The surface this nanobody covers is a patch of strands, their neighbouring loops and the start of a helix on a putative MarR family transcriptional regulator from Microscilla. It mixes hydrophobic side chains with charges of both signs. Every structure here is a model, and every effect on binding is judged from that model, with nothing measured.

Target sequence: MPFKVNESIAYLLTQNAKRTRAHFARLMKEHQLDFGQAGWIVLSRLWEEDGLTQQEISKRACVAKPNISNYCEQLEQTNYIVRIQDDKDKRNYRIYLTRKGKEAESLSCALSQQAHREMCTGLNDEEITQLKHLLIKMLNG

Starting nanobody: QVQLQESGGGLVQPGGSLRLSCAASGTSDDFYLMGWYRQAPGKERELVASIHKSGHINYAESVEGRFTISRDNVKNTLYLQMNSLKPEDTAMYYCRDLADNSWGQGTQVTVSS

In silico complex, binder last:
Amino acid sequence: MPFKVNESIAYLLTQNAKRTRAHFARLMKEHQLDFGQAGWIVLSRLWEEDGLTQQEISKRACVAKPNISNYCEQLEQTNYIVRIQDDKDKRNYRIYLTRKGKEAESLSCALSQQAHREMCTGLNDEEITQLKHLLIKMLNG
Amino acid sequence: QVQLQESGGGLVQPGGSLRLSCAASGTSDDFYLMGWYRQAPGKERELVASIHKSGHINYAESVEGRFTISRDNVKNTLYLQMNSLKPEDTAMYYCRDLADNSWGQGTQVTVSS
């Protein structure tokens, strides 16, 4: 039997990730959150731990450092973050939330959770739990 | 709206000490991210020291070991202890709430014989 791309795990993962991101982006626009997916990549890490360097964010998000640098520049221009030169490595910056960045956390995280629940509408709770377990197992294997 | 008021500047001889204070009012963010900046004549404003609510502190290399930033959360006041002052430390010193992008009016520090 020929390989069917639309039945592959890689395709299924990619399509579900695209759907979730698109849905989250729509929810963010509806609630006047203007930082987008690029901003979410950075802000979601800072909400977990403020004061990360761009390199630390790059590693945690699995996104190339030049992209993280660009995202941080955009977030700084829109006043979500400030950058402070790292005293141990003057070529690197630590990224801190502004008040605007801090205040965006509660709604943004709630909308992310909503997007995830709506992505999973066709699954019951047991299936969702098993899916997470299998995806974690796959990621660690 | 954060209101910031610096004090403690003045004229001091080389090798002397000064302690700058910055009283903050009109905010509830508990000094989330605060800093001291300075601007010497003819130069751009530069970061001298910053302190984050988590306790992380950053110093400019030119002042490390001589200056100490600290805060008093009960008095809602930010401090900069400046020891071993040099003529090149002469500048207008500004308090900034970096999270709010608010500035004080500044306090002059002059180090000369």

Residues are numbered sequentially along each chain, not by an antibody scheme. Mutations are always in the binder, and each mutant is built on and compared with the current lead, initially the starting nanobody.

Problem: What does D29→V + H56→R, in CDR1 and CDR2, do to the starting design?

Solution: Predicted binding is far stronger, and this mutant becomes the current lead. The start cannot be placed reliably on the target, but now the binder's R56 lies against the target's R94 and Y96, while V29 makes no lasting contact. Arginine's flat end can stack on rings and other arginines, which may offset the repulsion from R94. Since the mutations arrive together, neither can claim the gain.

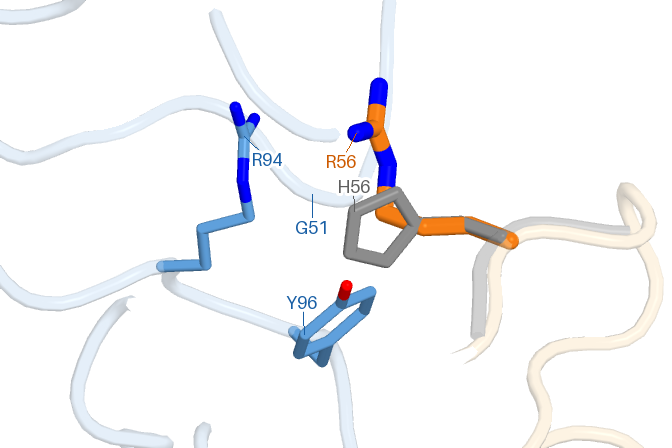
H56→R beside the target's G51, R94 and Y96, with the old side chain gray, the new one orange and target residues blue. Here and below, any dashes link polar atoms that lie close in one sampled model; some don't hold up in repeat predictions, and the text doesn't count them.

Problem: How does D97→G + A99→N + D100→T in CDR3 fare?

Solution: It comes out far behind in the prediction and is dropped. In the lead, the binder's D97 has no steady partner, A99 rests on the target's T98 and hydrogen bonds backbone to backbone with the target's R99, and D100 forms a salt bridge with that arginine. The mutant has no reliable placement. Losing the salt bridge is a plausible cause, though any of the mutations could contribute.

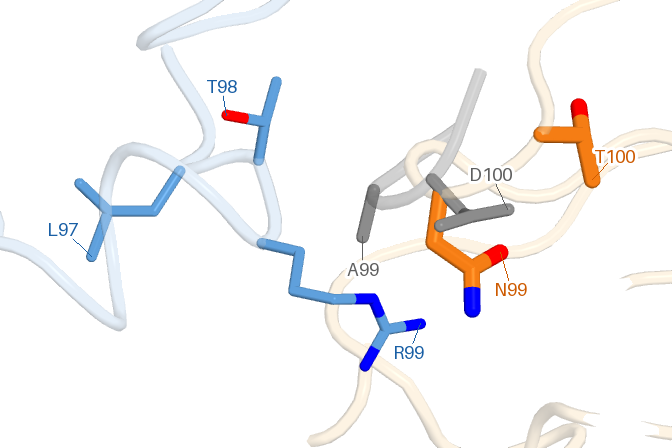
A99→N + D100→T laid onto the earlier pose, with the target's L97, T98 and R99.

Problem: What follows from D30→V + R56→Y + D97→V, spread over all three CDRs?

Solution: Computed binding goes down sharply, so the lead stays. Valine cannot keep the salt bridge from the binder's D30 to the target's K102, and tyrosine replaces the arginine lying on the target's R94 and Y96. Position 97 has no regular contact to lose. With no dependable pose for the mutant, the blame cannot be divided.

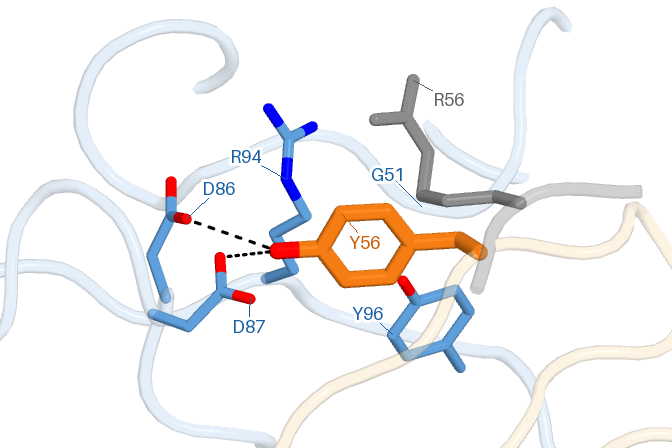
R56→Y among the target's G51, D86, D87, R94 and Y96.

Problem: What about N101→I alone, in CDR3?

Solution: The mutant is predicted to bind worse and is set aside. The binder's N101 has no stable contact, whereas isoleucine reaches the target's T98. The contacts do not explain the loss, and an added contact is evidently no guarantee of a gain.

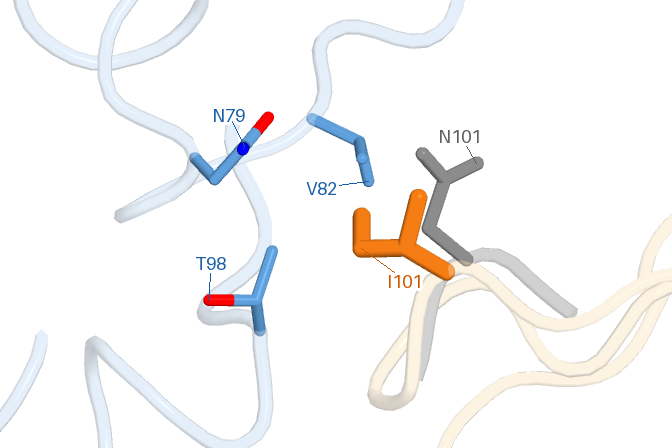
N101→I near the target's N79, V82 and T98.

Problem: Where does D30→E + R56→S leave the design?

Solution: Predicted binding is much weaker, and the lead is unchanged. Glutamate keeps the charge that the binder's D30 offers the target's K102, but serine is too short to cover the target's R94 and Y96 as arginine does. The model no longer settles on a pose. Because the first mutation is conservative, suspicion falls on the second, without proof.

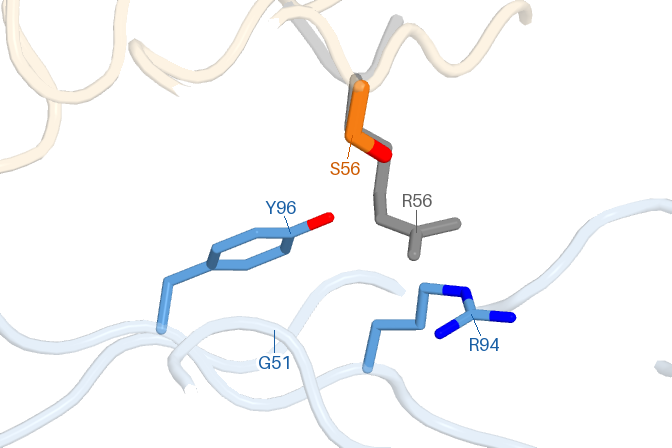
R56→S with the target's G51, R94 and Y96.

Problem: What happens with A99→Y in CDR3?

Solution: Computed binding goes up, making this the current lead. Alanine's packing is limited to the target's T98, while tyrosine spreads across L97, T98, R99 and K102 and keeps the backbone hydrogen bond to R99. A broad ring probably suits the long carbon stems of arginine and lysine. This single mutation wins even though the binder's D30 and Y32 lose their hold on the target's K102, and the binder's H52 stops resting on the target's D50.

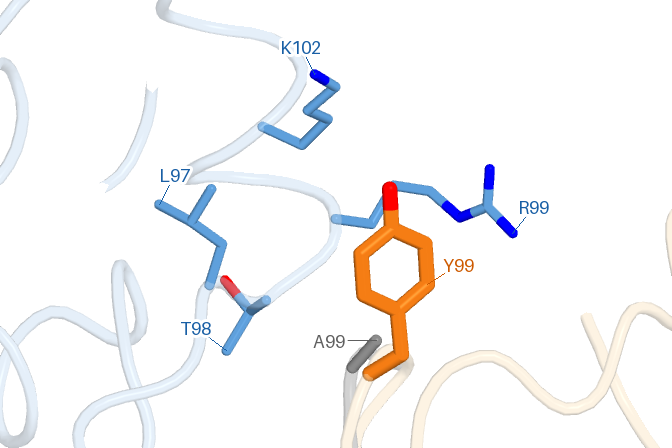
A99→Y alongside the target's L97, T98, R99 and K102.

Problem: How does L33→F in CDR1 compare?

Solution: Predicted binding is about the same, so leucine stays. The binder's L33 sits against the target's I84 and Y96, and phenylalanine adds V82. Meanwhile the binder's L98 loses contact with I84, so the ring may simply trade one hydrophobic contact for another.

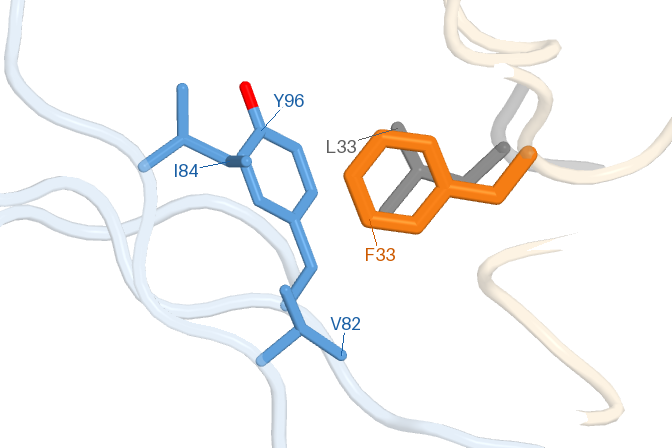
L33→F with the target's V82, I84 and Y96.

Problem: What is the effect of V29→D + D30→P + F31→L in CDR1?

Solution: This mutant comes out ahead in the prediction and takes over as the current lead. None of the old residues holds the target steadily, but the restored D29 leans on the target's R99 and forms a salt bridge with it. The binder's T27 gains a hydrogen bond to R99 and H52 returns to the target's D50, while L33 leaves the target's I84. P30 and L31 have no steady contacts, though proline may shape the loop to present D29. The credit belongs to the set.

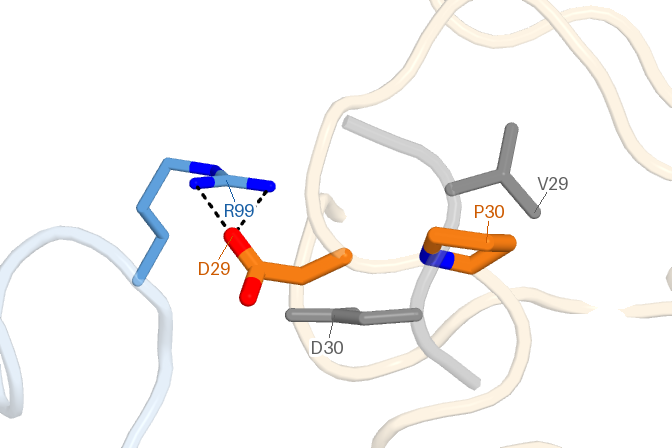
V29→D + D30→P by the target's R99, with the old binder laid onto the new pose.

Problem: What comes of R56→Q + D100→Q, in CDR2 and CDR3?

Solution: The pair is expected to hurt and is not kept. The binder's Q56 avoids the like charge of the target's R94, instead touching and hydrogen bonding to the target's Y96. Q100 still meets the target's R99, but a hydrogen bond replaces the salt bridge. The binder's T27 also loses its bond to R99, and D29 its packing there. A looser grip on that arginine could explain the decline, but so could the change at 56.

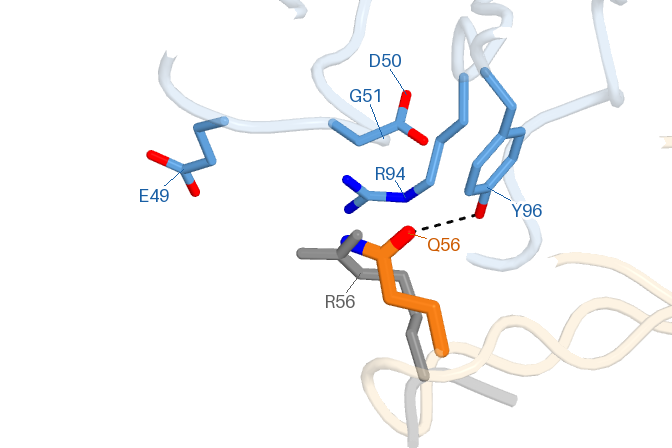
R56→Q with the target's E49, D50, G51, R94 and Y96.

Problem: And what of L33→V + R56→Q, in CDR1 and CDR2?

Solution: The design is predicted to bind far worse, leaving the lead in place. The binder's V33 still touches the target's Y96. Q56 rests on the target's R94 and hydrogen bonds to Y96 and the backbone of G51, and the binder's N58 also bonds to Y96. These contacts look favorable and do not account for the drop. Every mutant that replaces R56 has fallen behind, although always with other mutations present.

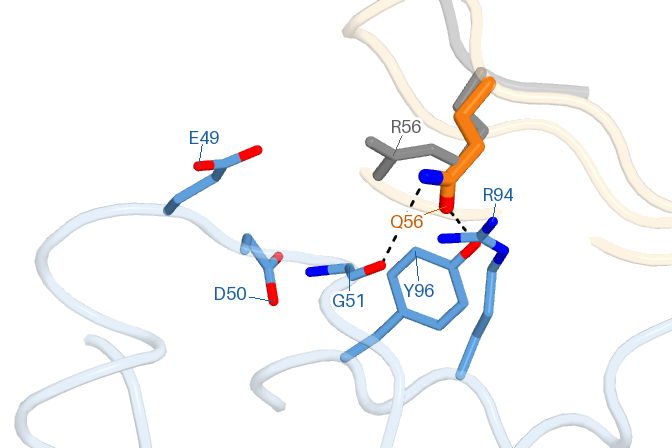
R56→Q and the nearby target residues E49, D50, G51, R94 and Y96.

Problem: How does S28→V + L31→G + N58→S, across CDR1 and CDR2, turn out?

Solution: Computed binding goes down, and the mutant is discarded. Valine cannot make the hydrogen bond from the binder's S28 to the target's R99, and the binder's D29 loses both its packing and its salt bridge there. Position 31 stays out of steady contact, and 58 only grazes the target's I84, Q85 and D87 either way. The likeliest cost is CDR1 letting go of R99, perhaps encouraged by a flexible glycine.

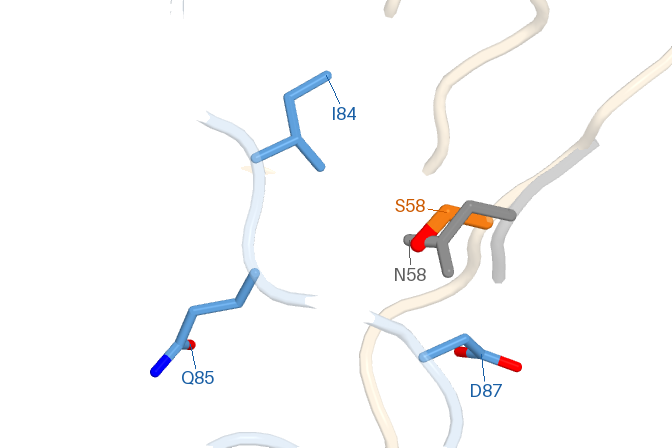
N58→S near the target's I84, Q85 and D87.

Problem: What does S28→D do by itself in CDR1?

Solution: The prediction is essentially level, and serine is retained. The hydrogen bond to the target's R99 becomes a salt bridge, and the binder's E61 gains another with the target's K90. With the binder's D29 and D100 already paired to R99, further negative charge may have little to add.

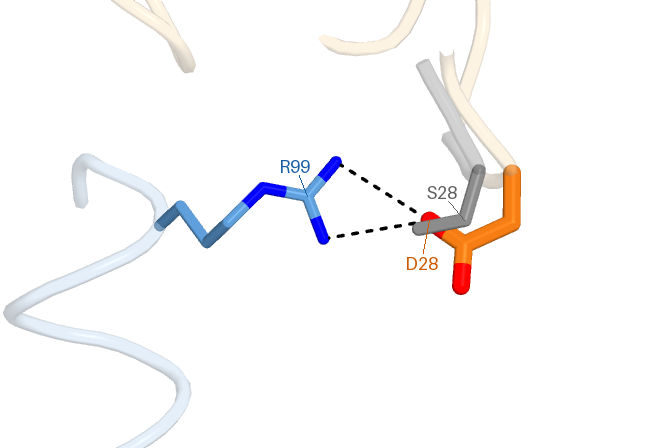
S28→D beside the target's R99.

Problem: What results from Y32→D + L98→I + D100→Y, in CDR1 and CDR3?

Solution: Predicted binding is far weaker, and the lead stands. The binder's Y32 only brushes the target's D50 and K102, but L98 nestles against the target's V82 and I84, and D100 pairs with the target's R99. The mutant cannot be positioned with confidence. Lost charge at 100, altered shape at 98 or an acid near D50 could each be responsible.

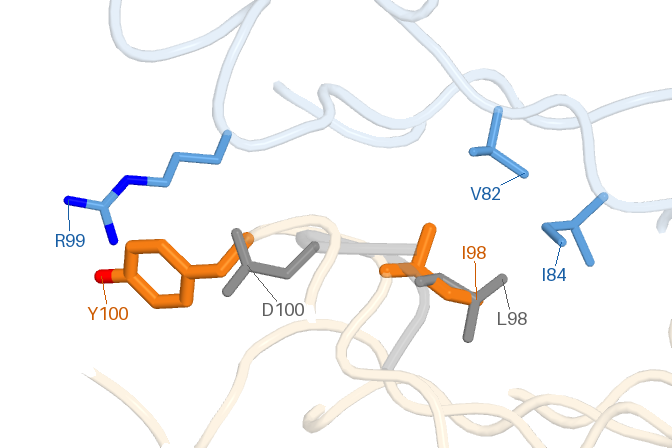
L98→I + D100→Y with the target's V82, I84 and R99.

Problem: How does S28→I + L31→F in CDR1 perform?

Solution: It falls behind in the prediction and is not carried forward. Isoleucine gives up the hydrogen bond to the target's R99, and the binder's T27 and D29 lose their contacts with it too. Position 31 remains without a steady partner, and L33 regains the target's I84. As with valine, a hydrophobic residue at 28 accompanies the release of R99, though position 31 changes in both cases.

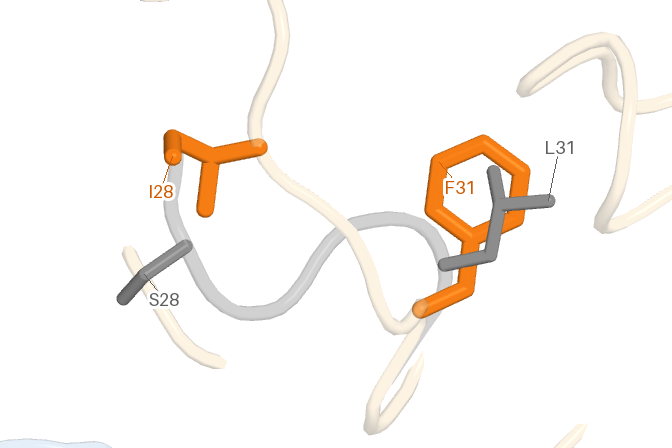
S28→I + L31→F with the old binder laid onto the new pose and no target residue close enough to draw.

Problem: What about L33→W in CDR1?

Solution: This mutation is expected to hurt badly and is rejected. The binder's L33 lies against the target's Y96, whereas with tryptophan no trustworthy pose emerges. Since phenylalanine is tolerated, the double ring probably exceeds the room available.

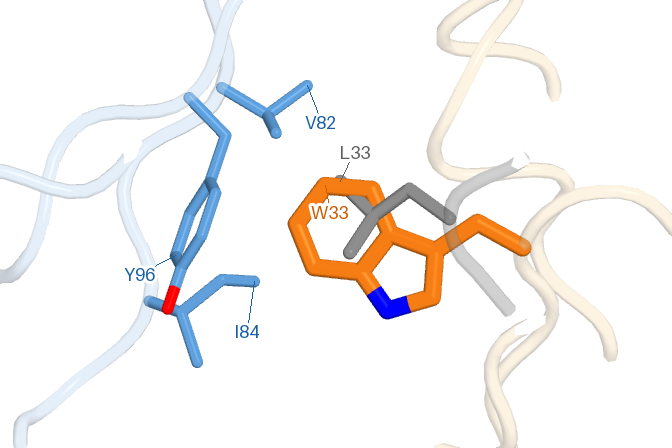
L33→W by the target's V82, I84 and Y96.

The best design overall carries D30→P + F31→L + H56→R + A99→Y, with position 29 back at aspartate. It has a confidently modelled interface and is predicted to bind far better than the start.

Final nanobody: QVQLQESGGGLVQPGGSLRLSCAASGTSDPLYLMGWYRQAPGKERELVASIHKSGRINYAESVEGRFTISRDNVKNTLYLQMNSLKPEDTAMYYCRDLYDNSWGQGTQVTVSS

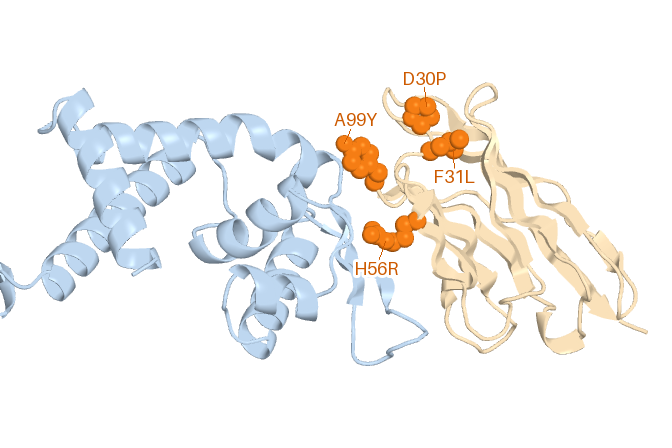
The final complex, target pale blue and binder pale orange, with side chains that differ from the start as orange spheres.

The predictions favor a binder that surrounds the target's R99 with hydrogen bonding side chains at 27 and 28 and aspartates at 29 and 100. They favor tyrosine at binder position 99, covering the target's L97, T98, R99 and K102 while keeping the backbone hydrogen bond. On the strands, the target's V82, I84 and Y96 take moderately sized hydrophobic residues: the binder's L33, L98 and framework L47. The binder's H52 meets the target's D50 and Y96, and arginine appears preferred at 56 despite the like charge of the target's R94.

The predictions disfavor tryptophan at binder position 33 and isoleucine at 101. Less certainly, since these changes only come in combinations, they argue against replacing R56, neutralizing D100 or making position 28 hydrophobic.